User: What surface does this minibinder cover on its target, a DUF3024 domain-containing protein from Morganella?

Target: MTLKNMGIANITQCIESFMEKRRPPEYTDDESDLMYNINGWNILISEFKHLPWFLGKIKKDVVKITYDSRHKHWNLYYQAEKRWIPHPDSPATTFPDAINIIEDDINGLFFDKWHTP

Starting binder: QYYDGKISKVRVIAEKVDDYSVNVNITLYFENGKIKTYDPLIPLDSFDMNYEIIFDFYLSEDTDYALEIEIKIKEGEISAEAYLDGKEIKLYQ

The two are predicted to dock like this:
Amino acid sequence: MTLKNMGIANITQCIESFMEKRRPPEYTDDESDLMYNINGWNILISEFKHLPWFLGKIKKDVVKITYDSRHKHWNLYYQAEKRWIPHPDSPATTFPDAINIIEDDINGLFFDKWHTP
Amino acid sequence: QYYDGKISKVRVIAEKVDDYSVNVNITLYFENGKIKTYDPLIPLDSFDMNYEIIFDFYLSEDTDYALEIEIKIKEGEISAEAYLDGKEIKLYQ
Repeated sequence: MTLKNMGIANITQCIESFMEKRRPPEYTDDESDLMYNINGWNILISEFKHLPWFLGKIKKDVVKITYDSRHKHWNLYYQAEKRWIPHPDSPATTFPDAINIIEDDINGLFFDKWHTP
Repeated sequence: QYYDGKISKVRVIAEKVDDYSVNVNITLYFENGKIKTYDPLIPLDSFDMNYEIIFDFYLSEDTDYALEIEIKIKEGEISAEAYLDGKEIKLYQ
């Protein structure tokens, strides 16, 4: 099943619902927000922060999701060691299951890696 | 933030300070001879991840005339690009 065949609107709704749950309140300046990009067979989720003292922003790529149409499952990757590494709970059978793995983040491999000086 | 004037030259130096930070030195040269310098230290989780750092400088209050500077950290390598009014410009180092 390709992203076109699954209906991109359904996938988008699932991602946006997840991101809304995780979006920080506006009154906490230090929290990251989330954004995503869908490019062909790949979905990229990123954290971003505004840099208010300089009017800049920084974006960190944290999750890659790919659909394997041959095996009909979703592969999940996190970043470490300058590359994308398969997540231990990957693959997921359904896209909602993939999102649940990302949301749960039980090993802290996707999020909460910002180094605060 | 608005900076009144035409840009003649932009210099960007982005350097790894340690595994947890990058220094970005930005110097804006204006055609009227004014110079503005910024030297932020950008915190990272680690230099092992991919990042995009974006700075926007608005050069007039009433226009879309803006300078955008992008710093990319990808696979441990730092690169920089700049766009003035959407058109890529030369960066000096």

Reply: It covers the target strand from Lys57 to Asp61, the loop bearing Phe54, and patches around Lys82 and Trp114. Binder residues Asn50, Glu52 and Ile54 pair with that lysine-rich strand through backbone hydrogen bonds. All structures and outcomes here are computed, not measured.

User: What does the binder substitution E52R do?

Reply: It is predicted to weaken binding sharply. Glu52 forms a salt bridge with target Lys59, whereas the mutant has no reliable placement. Arginine probably turns that attraction into repulsion. The starting design remains the incumbent, the best so far.

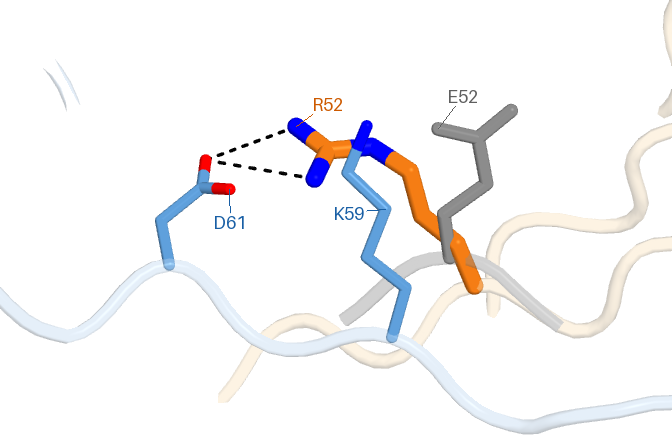
E52R beside target Lys59 and Asp61, with the old side chain gray, the new one orange and target residues blue. The close-ups each come from a single predicted structure, whose polar contacts are dashed; the text follows the consensus of the predictions, so the two can differ.

User: And Y20F+L44F+D48H?

Reply: This mutant ranks worse and is dropped. In the incumbent's loops, Tyr20 rests against target His115, Leu44 grazes Ile58 and His115, and Asp48 meets Glu81 and Lys82. The mutant's pose is uncertain, and no single substitution can be blamed.

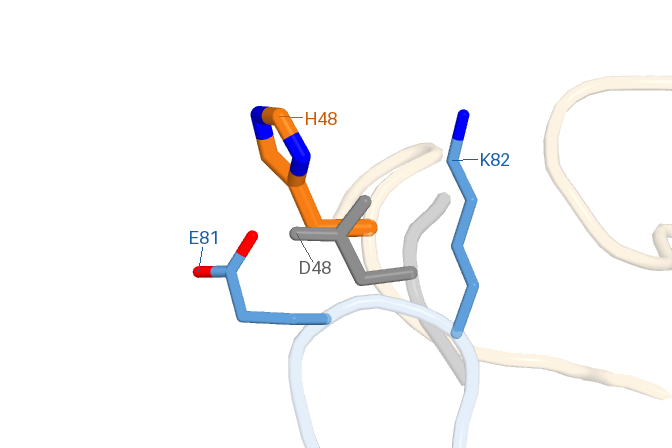
D48H near target Glu81 and Lys82.

User: What about D48E?

Reply: D48E is expected to reduce affinity, so Asp48 stays. Glutamate keeps the backbone hydrogen bond to target Lys82 but loses contact with Glu81. Elsewhere, binder Tyr38 and Phe57 leave target Phe54, and binder Asn50 loses its backbone bond to Asp61. With charge unchanged, the extra length may be responsible.

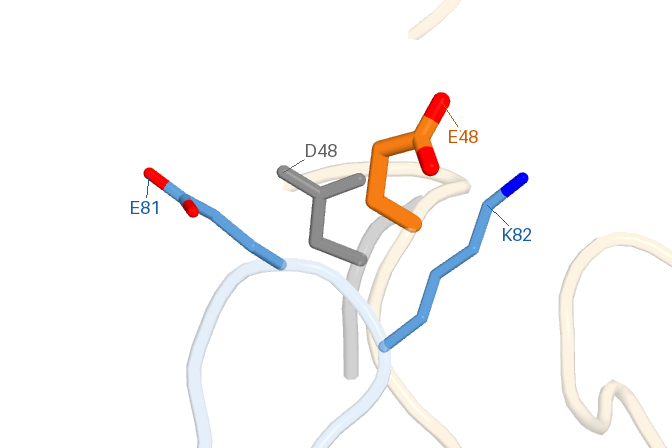
D48E alongside target Glu81 and Lys82.

User: How does F47K fare?

Reply: It ranks far worse than the incumbent. Binder loop residue Phe47 only brushes target Lys82, yet the mutant cannot be placed with confidence. The new lysine may repel Lys82, or the ring may have supported the binder's own loop.

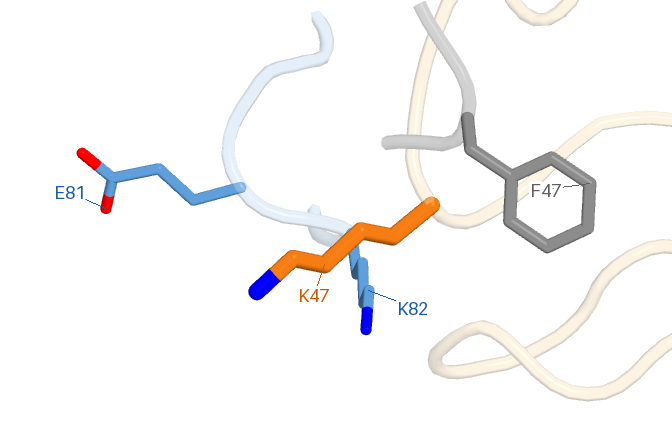
F47K overlaid on the earlier pose, near target Glu81 and Lys82.

User: What happens with M49F?

Reply: Binding is predicted to strengthen, and this mutant becomes the incumbent. Like methionine, Phe49 reaches from its loop to target Lys60 and Gln79, and a rigid ring may fit their side-chain carbons better. Nearby, binder Asp48 trades packing against target Lys82 for Ala80, while binder Phe57 loses target Phe54.

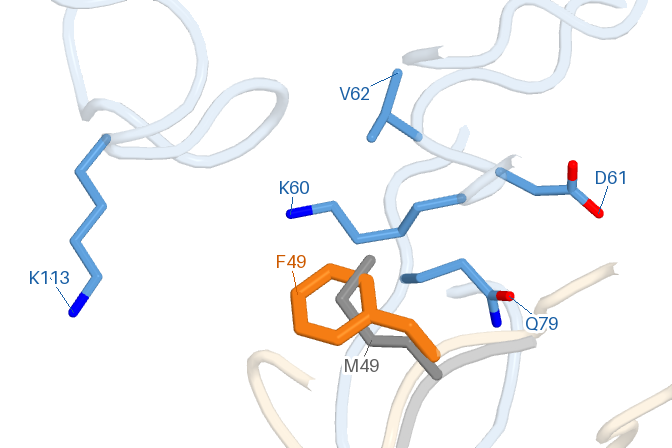
M49F among target Lys60, Asp61, Val62, Gln79 and Lys113.

User: And D45A+I53Y+E75D?

Reply: Together they are expected to reduce affinity greatly, and none is kept. Binder Asp45 forms a salt bridge with target Lys60, Ile53 lies against Ile58, and Glu75 skims Lys82. No dependable pose emerges for the mutant. Losing the bridge or crowding the strand could each contribute.

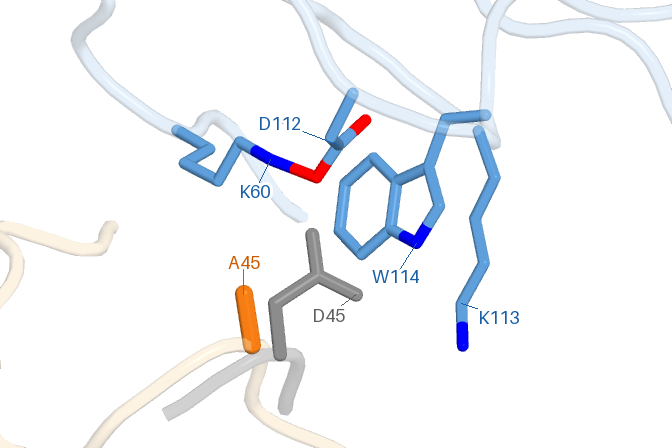
D45A overlaid on the earlier pose, with target Lys60, Asp112, Lys113 and Trp114.

User: What does E52Y do?

Reply: It ranks far worse, so Glu52 stays. Tyrosine cannot replace the salt bridge to target Lys59, and the mutant's placement is unresolved. Since neutral and positive replacements both fare badly, the acid itself appears useful here.

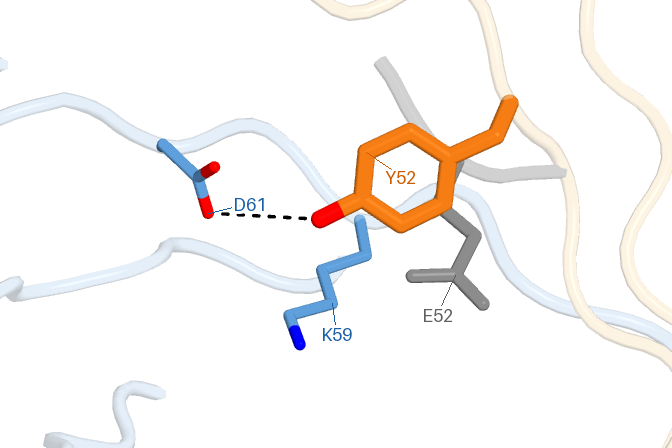
E52Y next to target Lys59 and Asp61.

User: How about Y51D?

Reply: It is predicted to weaken binding severely and is discarded. On the binder's pairing strand, Tyr51 nestles against target Ile58 and Lys60, while the mutant finds no convincing pose. A short, charged side chain presumably cannot replace the ring's packing, even beside a lysine.

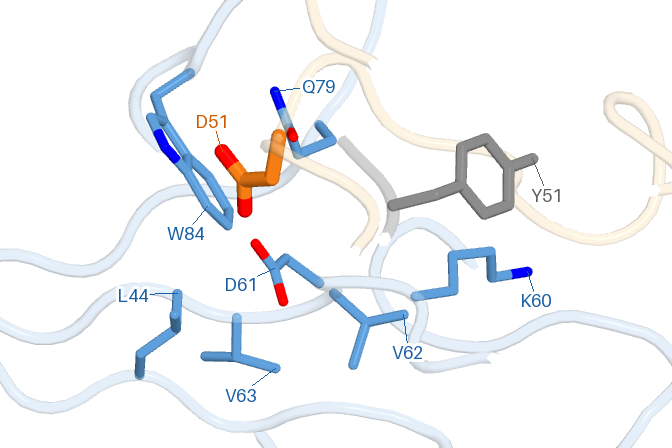
Y51D overlaid on the earlier pose, with target residues including Lys60, Asp61 and Gln79.

User: And F47T+I54V+F55M?

Reply: The mutant ranks far worse, leaving the incumbent in place. Binder Phe47 lightly touches target Lys82, Ile54 pairs with Lys57, and Phe55 leans on target Phe54. Removing two aromatic rings may be costly, but the new pose is unreliable and the effects cannot be separated.

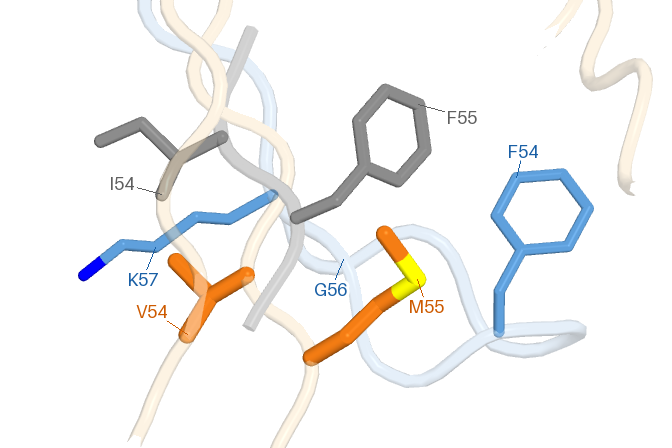
I54V+F55M overlaid on the earlier pose, by target Phe54, Gly56 and Lys57.

User: What comes of F49Q+I53L+E75D?

Reply: This set is expected to reduce affinity substantially and is not kept. It alters binder Phe49 against target Lys60 and Gln79, Ile53 against Ile58, and the peripheral Glu75, leaving no trustworthy pose. Loss of the ring is one plausible cause, and leucine's different branching is another.

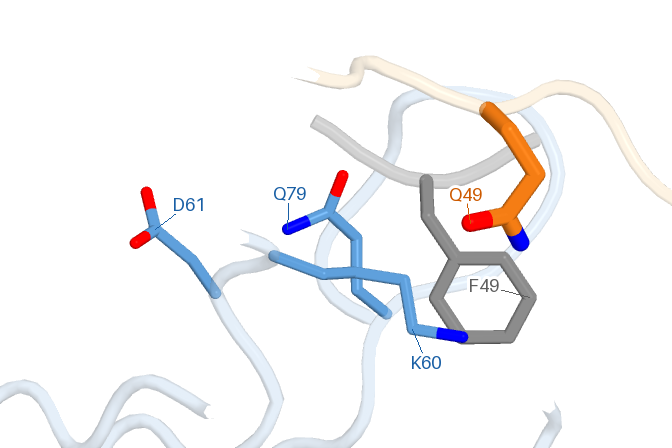
F49Q near target Lys60, Asp61 and Gln79.

User: And N50D+I54V+E75Q?

Reply: This set is expected to enhance affinity, and all three substitutions join the incumbent. Asp50 keeps the backbone bond to target Asp61 despite their like charges, and now packs against Gln79. Val54 keeps its backbone bond to target Lys57 but sheds the packing there, and Gln75 remains marginal. Binder Phe57 regains target Phe54. These contacts do not clearly explain the gain or single out a substitution.

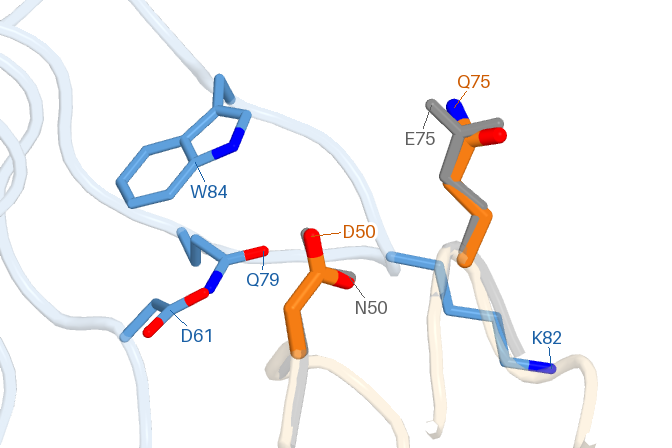
N50D+E75Q with target Asp61, Gln79, Lys82 and Trp84.

User: What does I42V do?

Reply: It ranks better and is carried forward. Either side chain reaches from this binder strand to target Leu51. With valine, binder Phe55 also meets target Trp53, and binder Asp56 gains a backbone hydrogen bond with target Phe54. The smaller residue may let the target loop settle closer.

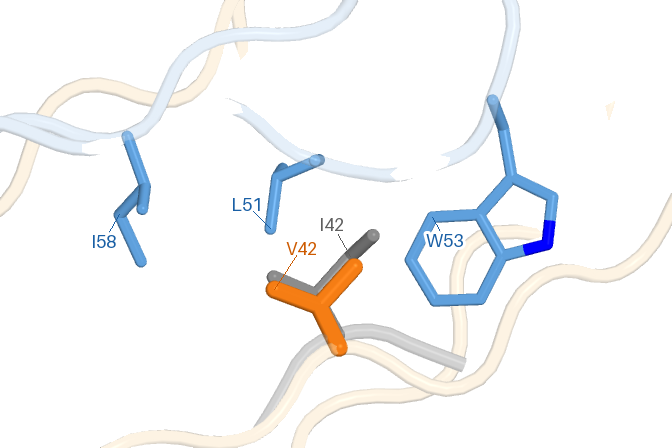
I42V beside target Leu51, Trp53 and Ile58.

User: How does F49W fare?

Reply: Binding is predicted to weaken, so Phe49 stays. Both rings contact target Lys60, Gln79 and Lys113, but binder Asp48 loses its hydrogen bond to the backbone of target Glu81. Tryptophan's bulk may displace the binder loop.

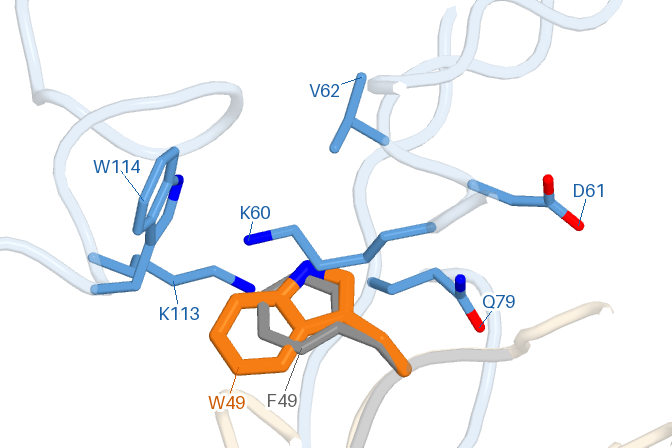
F49W among target residues including Lys60, Gln79 and Lys113.

User: And Y51W?

Reply: It ranks far worse, and Tyr51 is retained. Tryptophan still meets target Ile58 and Lys60 and adds Trp114, while binder Glu52 recovers a salt bridge to Lys59 that the incumbent lacks. However, binder Pro40 and Val42 lose target Trp53 and Leu51, respectively. The larger ring seems to gain local contacts at the expense of that hydrophobic patch.

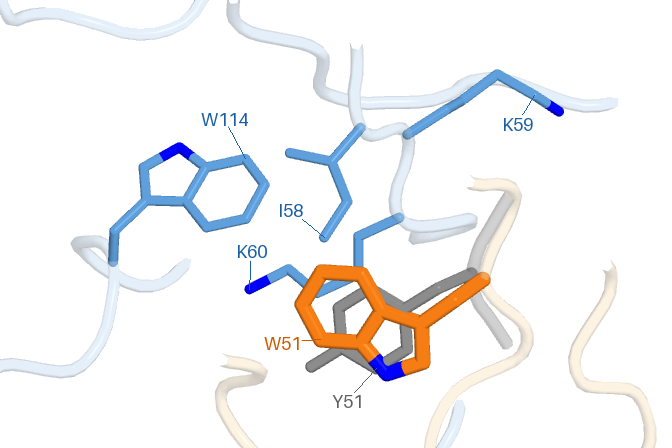
Y51W with target Ile58, Lys59, Lys60 and Trp114.

User: What about L41M+F49S+E52K?

Reply: It is predicted to weaken binding greatly, so the incumbent stands. Binder Leu41 scarcely reaches target Trp53, Phe49 covers Lys60, Gln79 and Lys113, and Glu52 pairs with Lys59. The mutant has no settled pose. Losing the ring and setting lysine against lysine are both likely liabilities, though neither is isolated here.

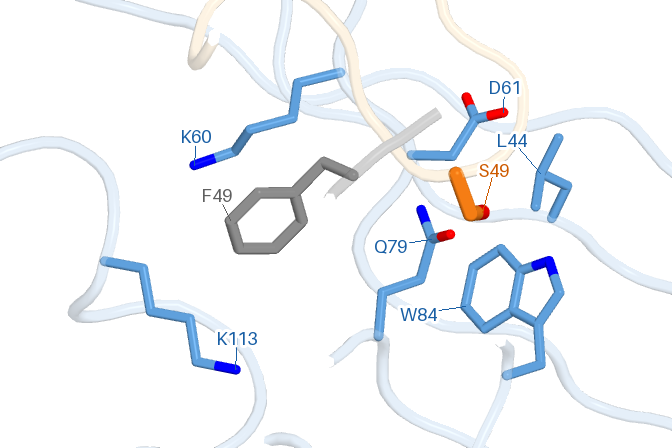
F49S overlaid on the earlier pose, with target residues including Lys60, Gln79 and Lys113.

User: What does I26V do?

Reply: It ranks about the same, and the incumbent keeps Ile26. This strand residue only grazes target Phe54, and valine makes no consistent target contact, so there is probably little to lose.

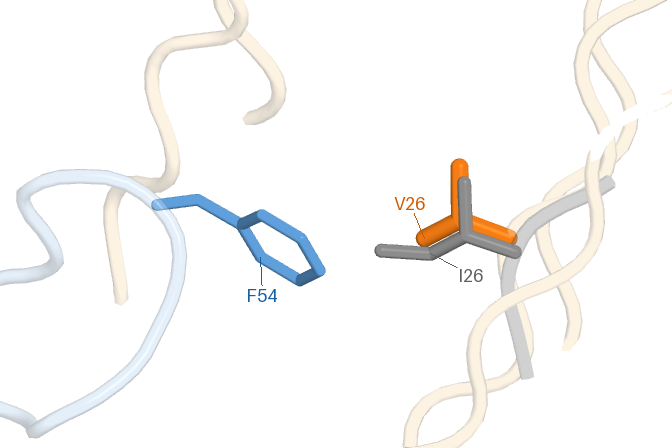
I26V near target Phe54.

User: Which design is best overall?

Reply: The one carrying I42V+M49F+N50D+I54V+E75Q, which ranks far better than the start and has a confidently predicted interface.

Final binder: QYYDGKISKVRVIAEKVDDYSVNVNITLYFENGKIKTYDPLVPLDSFDFDYEIVFDFYLSEDTDYALEIEIKIKQGEISAEAYLDGKEIKLYQ

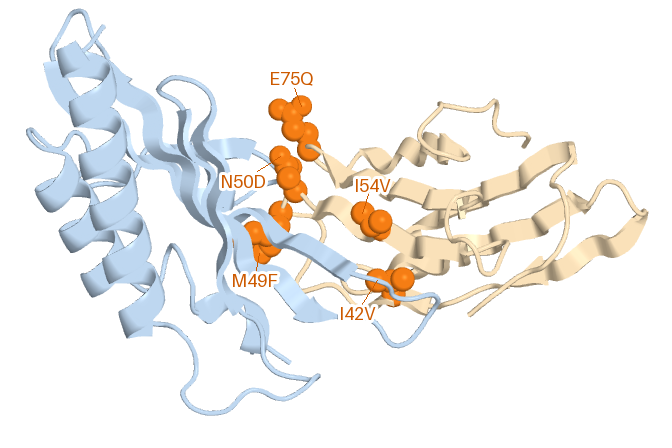
The final complex, with the target pale blue, the binder pale orange and side chains that differ from the start as orange spheres.

User: What does this target want from a binder?

Reply: The predictions favor backbone pairing from binder positions 50, 52, 54 and 56 to target Asp61, Lys59, Lys57 and Phe54. They favor acids near the target's lysines, most clearly Glu52 and possibly Asp45, and aspartate over glutamate at position 48.

For packing, they favor moderately sized rings around target Lys60, namely Phe49 and Tyr51, with Ile53 against target Ile58. Against the target's hydrophobic loop they prefer the small Val42, while Tyr38, Pro40, Phe55 and Phe57 supply further modelled contacts whose individual value is untested.

They disfavor arginine or tyrosine at binder position 52, lysine at 47, aspartate at 51, and tryptophan at 49 or 51, where extra bulk appears to cost contacts elsewhere.